# Side-chain changes in a minibinder against a DUF1653 domain

The surface covered by the binder combined an exposed strand edge, a neighbouring patch of strand and loop residues, and a helical stretch rich in leucine and phenylalanine. It belonged to a DUF1653 domain-containing protein from a Candidatus Sungbacteria bacterium. All structures and binding effects described here were inferred by computation, not observed.

Target sequence: MDKIKPGVYRHYKGREYDVYGEVTSSSNRDAASTFIIIYRPRYGDKKLTSRPKDEFLEKILVDDATVPRFIFVREFDDPCLISLAKFFTS

Starting sequence of the 90-residue binder: MDLLKNFSSEVKDGVLYITVGDDSASFNLESPLAVGLYFLYALLLLYMDEYGVDDFDGISFEDIEDFFNQMSDEDKEELKEAYKEFVENQ

Predicted structure:
Amino acid sequence: MDKIKPGVYRHYKGREYDVYGEVTSSSNRDAASTFIIIYRPRYGDKKLTSRPKDEFLEKILVDDATVPRFIFVREFDDPCLISLAKFFTS
Amino acid sequence: MDLLKNFSSEVKDGVLYITVGDDSASFNLESPLAVGLYFLYALLLLYMDEYGVDDFDGISFEDIEDFFNQMSDEDKEELKEAYKEFVENQ
Repeated sequence: MDKIKPGVYRHYKGREYDVYGEVTSSSNRDAASTFIIIYRPRYGDKKLTSRPKDEFLEKILVDDATVPRFIFVREFDDPCLISLAKFFTS
Repeated sequence: MDLLKNFSSEVKDGVLYITVGDDSASFNLESPLAVGLYFLYALLLLYMDEYGVDDFDGISFEDIEDFFNQMSDEDKEELKEAYKEFVENQ
């Protein structure tokens, strides 16, 4: 299974999310769902959240059309990640 | 340095794996934010191990920055050296 591409994704209801990647742990090492996607909304309190990778990539029935739950929109220039990188490299 | 006692990182087939104990995170090295992602995942996994949590839900970047700022200078340098060794062995 291909690794999730970090970037900005759009949920089928229209809101955007920063998606960082995928994580697995001993508690998630069941054969059916070994990976979770770590991401956060670009709105509200913008706190991290997670969702099983299979569910994140799932297609949803909307008005008789099947659409992806999330669509990659663009690469992101995340100020938080840039700040972390500079802090660690100084 | 008990914080990083179970910490390691490895590259396999263009994918970076960061591990703390039985938990790991992975992402493709082709991301333009790979440095920031390295530190984000390292800090998240260390945070989870230190506080005994098993998911990312509700963690803010402020929480991660505070966690890093509370690390000893020795632990901070050890993490920086792990990153430098990783980069140099690519």

Each candidate carried one change to the binder and was compared with the reference, the best design up to that point.

## 1. L40R

The predicted affinity conferred by L40R trailed far behind that of the reference. In the binder's first helix, L40 had rested against target Y20 and L81. Arginine left the binder without a reliable placement, plausibly because it brought a charge into a nonpolar contact.

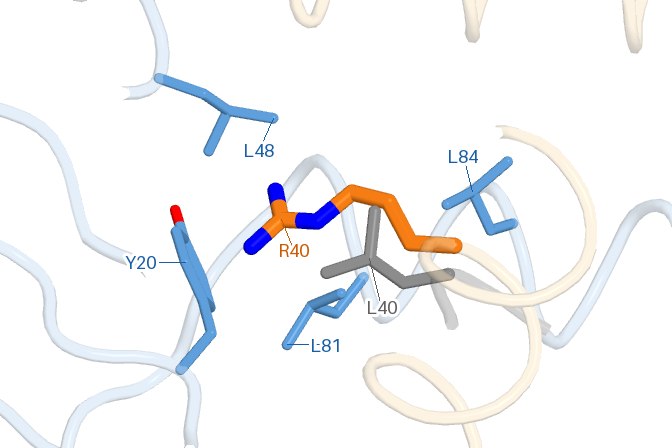
L40R overlaid on the earlier pose beside target Y20, L48, L81 and L84, with the old side chain gray, the new one orange and target residues blue. These views use one predicted model apiece and draw its polar contacts as dashes; the text counts only contacts that most of the models share.

## 2. P32A

P32A was predicted to impair binding severely. The loop residue P32 had made no lasting contact with the target, yet the alanine variant could not be positioned with confidence. Contacts did not explain this, although proline's rigidity may have helped set up the first helix.

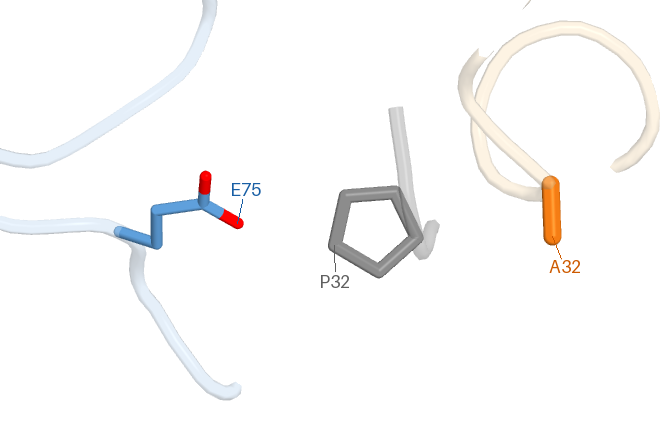
P32A overlaid on the earlier pose, near target E75.

## 3. I59V

On this prediction, I59V would make binding much weaker. Binder I59, in a loop, had met target L48 through both its side chain and backbone hydrogen bonding. With valine, one carbon smaller, the complex became uncertain, suggesting that isoleucine's extra reach mattered.

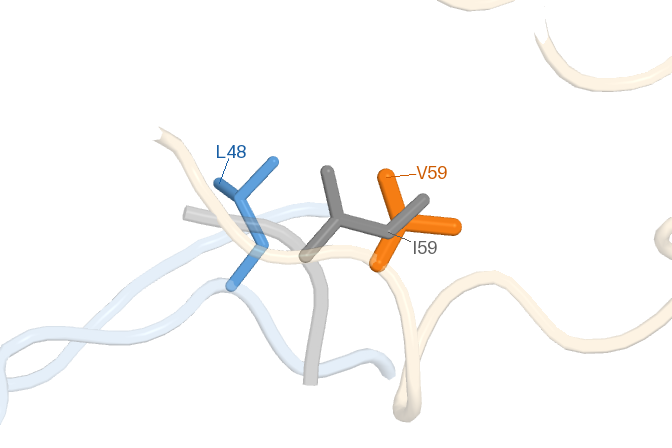
I59V overlaid on the earlier pose, beside target L48.

## 4. L44W

Swapping in L44W was expected to leave a far weaker binder. L44 had extended from the first helix to target L48. Tryptophan is also hydrophobic, but no dependable binding arrangement emerged, perhaps because its broad, rigid rings did not fit the space.

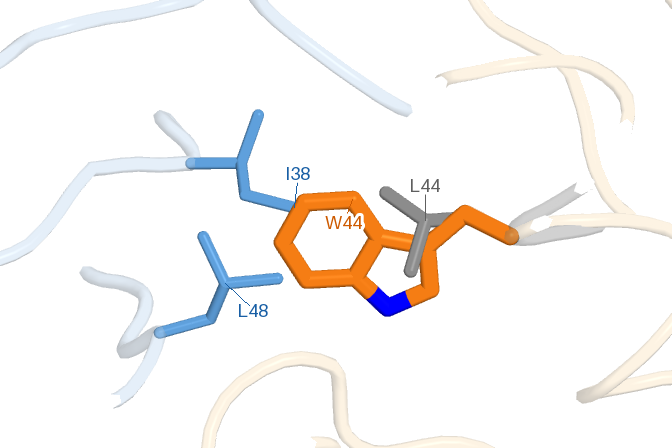
L44W overlaid on the earlier pose, with target I38 and L48.

## 5. L43M

The computed affinity with L43M fell far short of the reference's. L43, also in the first helix, had lain against target L84. Methionine preserved the nonpolar character but not a trustworthy pose, so leucine's compact, branched shape may have been important.

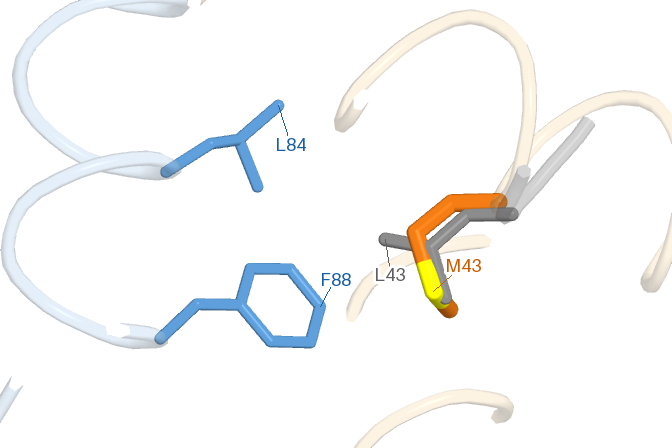
L43M overlaid on the earlier pose, with target L84 and F88.

## 6. L37M

L37M made little difference to predicted binding. Methionine at this first-helix position touched target P6, Y20 and L81, just as leucine had, although binder Y41 lost contact with target V23. This site apparently accepted a flexible nonpolar chain, but with no clear gain the reference kept leucine.

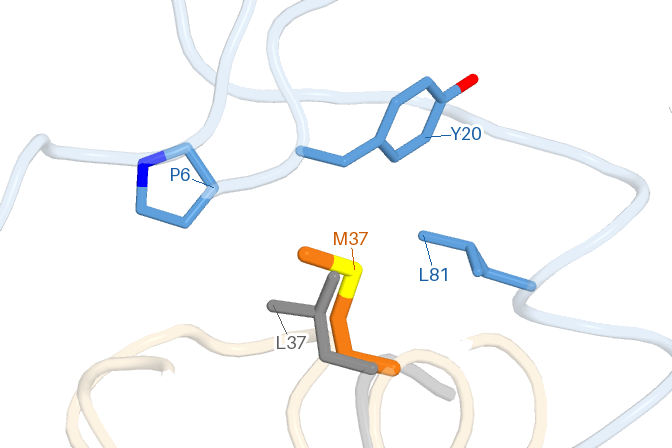
L37M among target P6, Y20 and L81.

## 7. F68H

According to the model, F68H would weaken binding greatly. From the second helix, F68 had joined target F87 and F88 in an aromatic cluster. The smaller, more polar histidine ring probably suited that cluster poorly, and the binder's position became unclear.

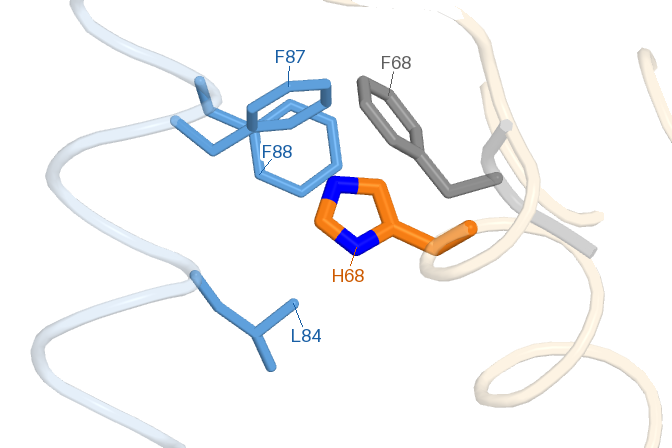
F68H overlaid on the earlier pose, with target L84, F87 and F88.

## 8. F61P

Introducing F61P gave a much poorer predicted binder. F61, in the second helix, had nestled among target Y20, R40, L48 and C80. Proline yielded no convincing complex, presumably because it could not fill the ring's space, and it may also have strained the helix.

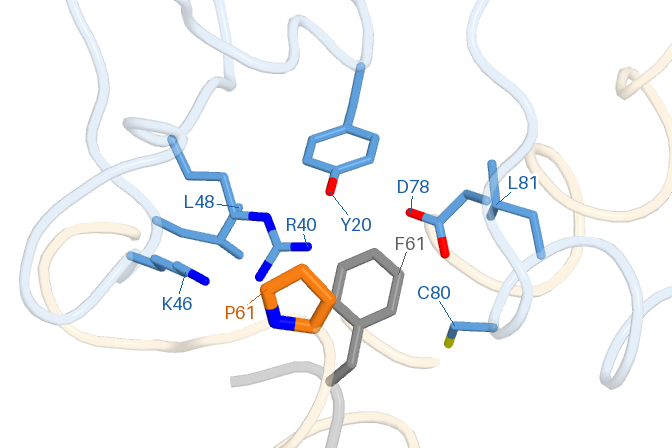
F61P with target Y20, R40, K46, L48, D78, C80 and L81.

## 9. L79Q

The modelled affinity with L79Q lay far below that of the reference. L79 had brought the binder's third helix against target F88. Glutamine offered a polar amide where the aromatic ring likely favored hydrocarbon, and no reliable pose was found.

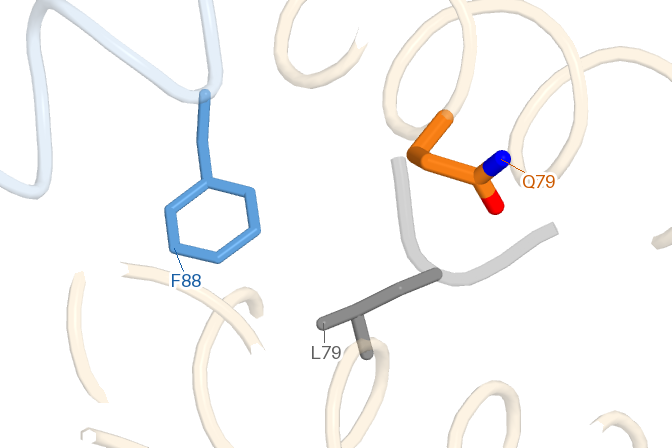
L79Q overlaid on the earlier pose, beside target F88.

## 10. S24D

S24D probably impaired binding, by a clear margin in the prediction. S24, in the third strand, had paired backbone to backbone with target T24. Aspartate left the binding arrangement in doubt. The old contact did not involve the side chain, but aspartate's low preference for strands could have disturbed the pairing.

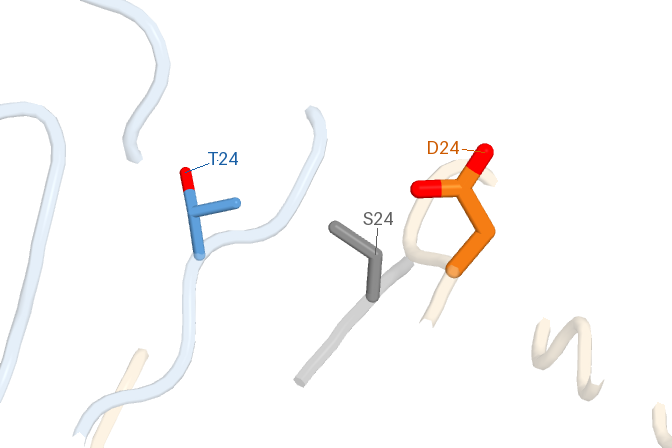
S24D overlaid on the earlier pose, beside target T24.

## 11. D57T

On this prediction, D57T would make binding far weaker. The loop residue D57 had hydrogen-bonded to target T49 and S50, including the backbone of S50. Threonine's single hydroxyl probably could not replace the carboxylate in this network, and the binder had no well-defined placement.

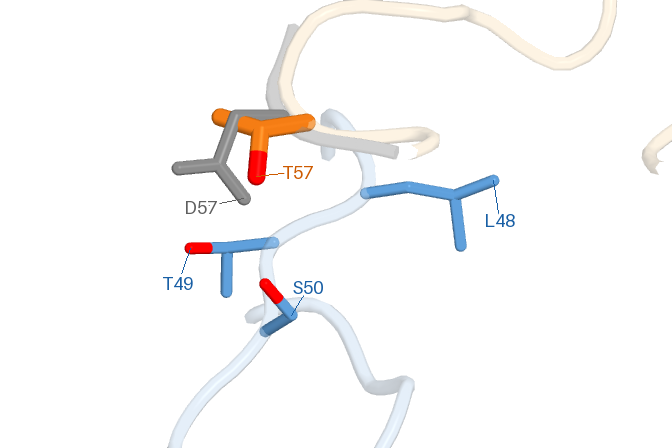
D57T overlaid on the earlier pose, with target L48, T49 and S50.

## 12. D57P

Substituting D57P was expected to leave a much weaker binder. Proline's side chain could make none of aspartate's hydrogen bonds to target T49 and S50, and the complex was again uncertain. Loss of the carboxylate was the simplest explanation common to both replacements.

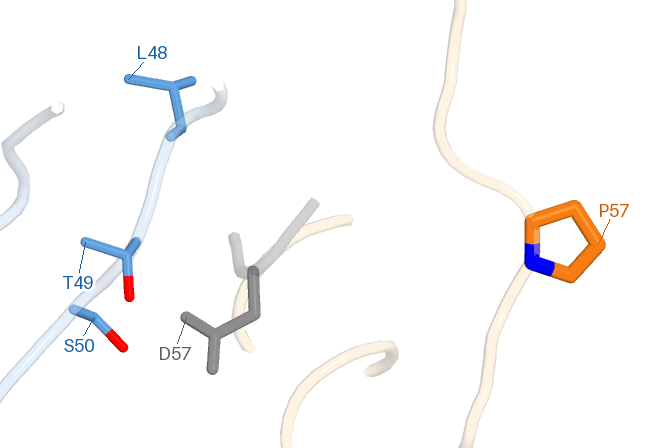
D57P overlaid on the earlier pose, with target L48, T49 and S50.

## 13. D22N

The predicted affinity conferred by D22N exceeded that of the reference. D22, in the loop before the third strand, had only grazed target S25 and S26, whereas asparagine settled against target S26. A neutral amide may sit against a partner more readily than a strongly hydrated carboxylate. This candidate became the reference.

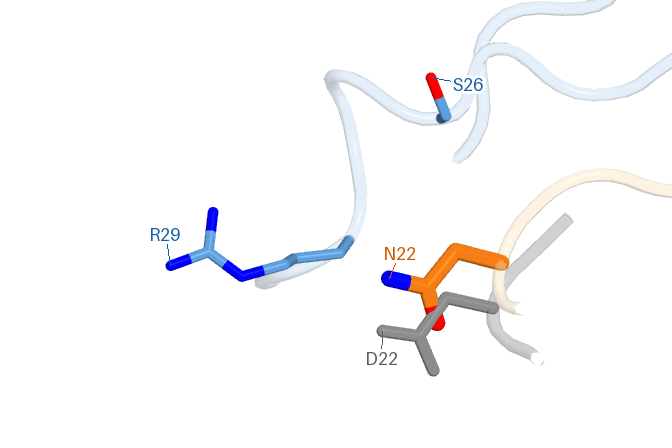
D22N with target S26 and R29.

## 14. Y41F

Y41F was predicted to improve binding greatly. In the first helix, Y41 had hydrogen-bonded to the backbone of target Y20 and G21 while lying against those residues and V23. Phenylalanine gave up the hydrogen bonds, kept the packing and also reached target I38. Elsewhere, binder D23 gained a hydrogen bond to target S25, and binder F56 met target I36.

A buried hydroxyl must repay the cost of leaving water, and removing it may also have let the ring seat better. The new reference carried D22N/Y41F.

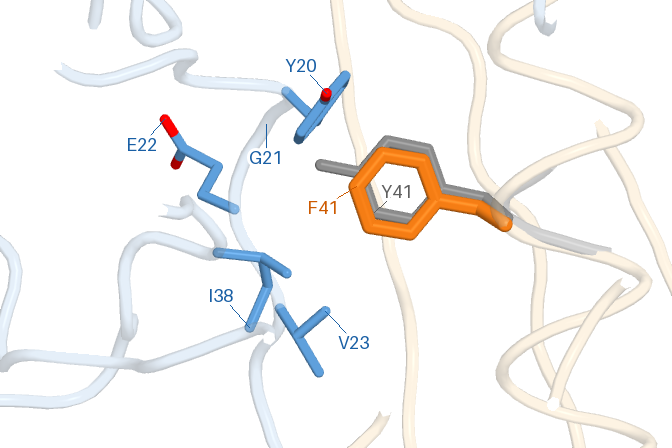
Y41F with target Y20, G21, E22, V23 and I38.

## 15. D57R

By computation, D57R would weaken binding sharply. In the reference, D57 still hydrogen-bonded to target T49 and S50 and also rested against T49. The long, positive arginine gave no credible pose. Like threonine and proline, it lacked the short carboxylate that this site appeared to need.

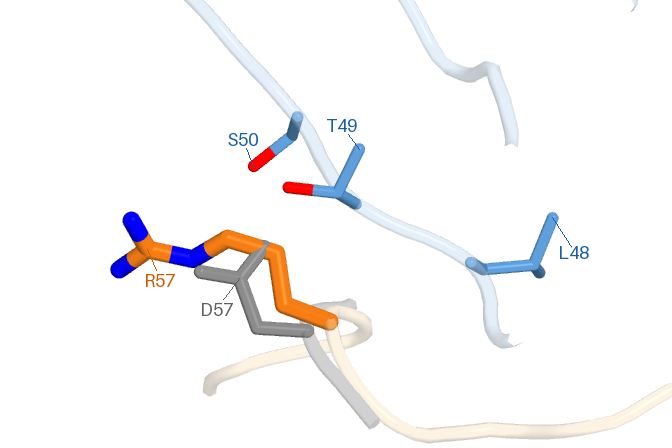
D57R overlaid on the earlier pose, with target L48, T49 and S50.

## 16. M48K

Swapping in M48K left a far weaker predicted binder. M48, in the first helix, had no persistent target contact, yet with lysine the binder could not be placed reliably. The interface offered no explanation, though the charge may have unsettled the binder's own fold.

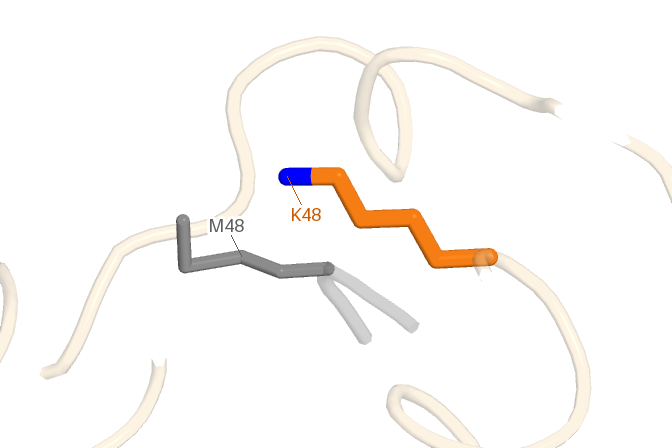
M48K overlaid on the earlier pose, with no target residue close enough to be drawn.

## 17. L37E

The computed affinity conferred by L37E was far lower than the reference's. Glutamate kept leucine's contact with target P6 but lost Y20 and L81. Binder N22 also lost its backbone hydrogen bonding to target S26, while binder S26 and L44 no longer packed against target K3 and L48, respectively. Since methionine had been tolerated, position 37 seemed to need nonpolar character more than an exact shape.

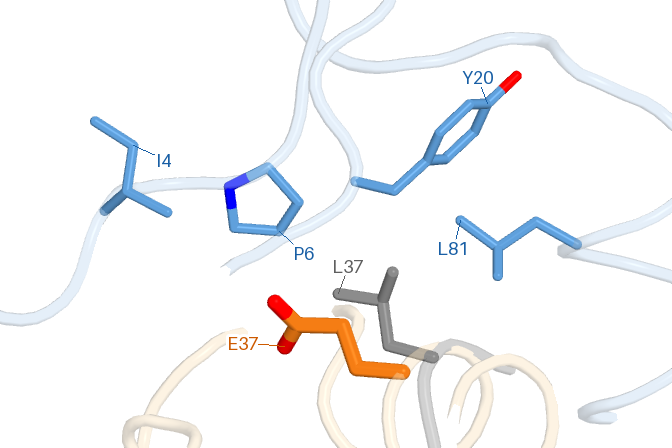
L37E with target I4, P6, Y20 and L81.

## 18. F39Y

F39Y impaired predicted binding. Tyrosine at this first-helix position retained phenylalanine's contact with target F88 and added L84. However, binder L43 lost its contact with target L84, and binder Y83 lost target T89. The added hydroxyl may have displaced neighbouring side chains, costing more than the new contact returned.

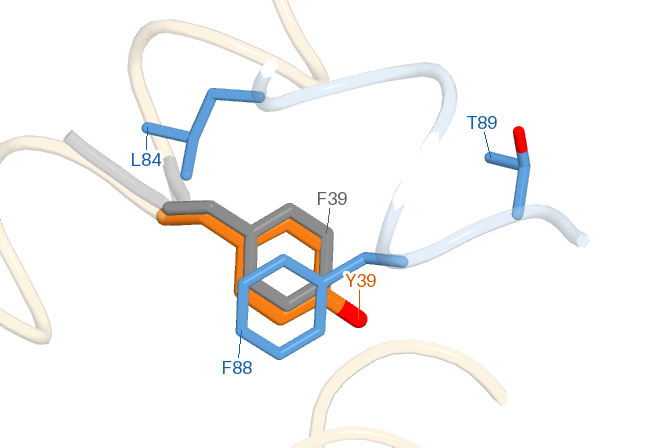
F39Y with target L84, F88 and T89.

## 19. F61K

On this prediction, F61K would make binding much weaker. Lysine kept the contact with target C80 but lost those phenylalanine had made with Y20, R40 and L48. As with proline, the missing ring was the likely cause, perhaps compounded here by a positive charge near target R40.

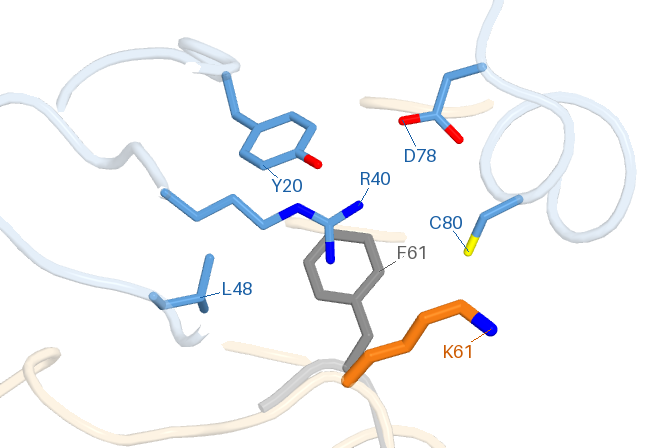
F61K with target Y20, R40, L48, D78 and C80.

## What the target wants from a binder

The best design was D22N/Y41F. It had a confidently modelled interface and was predicted to bind far better than the starting design.

Final sequence: MDLLKNFSSEVKDGVLYITVGNDSASFNLESPLAVGLYFLFALLLLYMDEYGVDDFDGISFEDIEDFFNQMSDEDKEELKEAYKEFVENQ

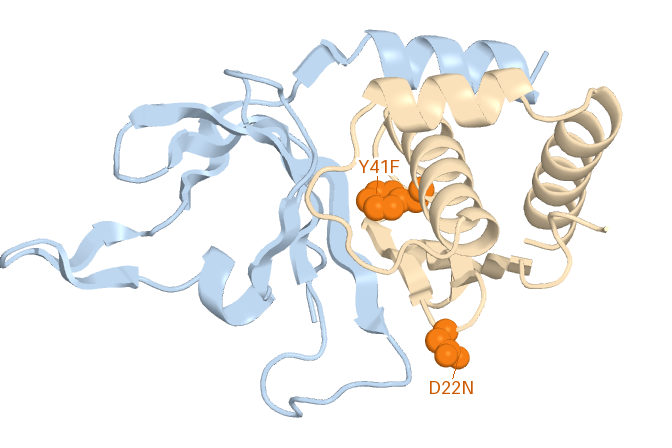
The whole final complex, with the target pale blue, the binder pale orange and the side chains changed by D22N/Y41F as orange spheres.

The predictions favored a closely fitted hydrophobic core. Binder L37, L40, F41 and F61 surrounded target Y20, with methionine also acceptable at 37 and phenylalanine preferred to tyrosine at 41. Target L48 was best served by binder L44 and I59, and target L84 by binder L43. The aromatic patch at target F87 and F88 favored phenylalanine at binder positions 39 and 68 and leucine at 79.

At the polar margins, the predictions favored aspartate at binder position 57 for target T49 and S50, asparagine at 22 for target S26, and serine over aspartate at 24, where the strands paired. They argued against charges or polar groups in the core, and against assuming that similar hydrophobic residues were interchangeable. They also favored keeping binder P32 and M48, even though neither made steady contact with the target.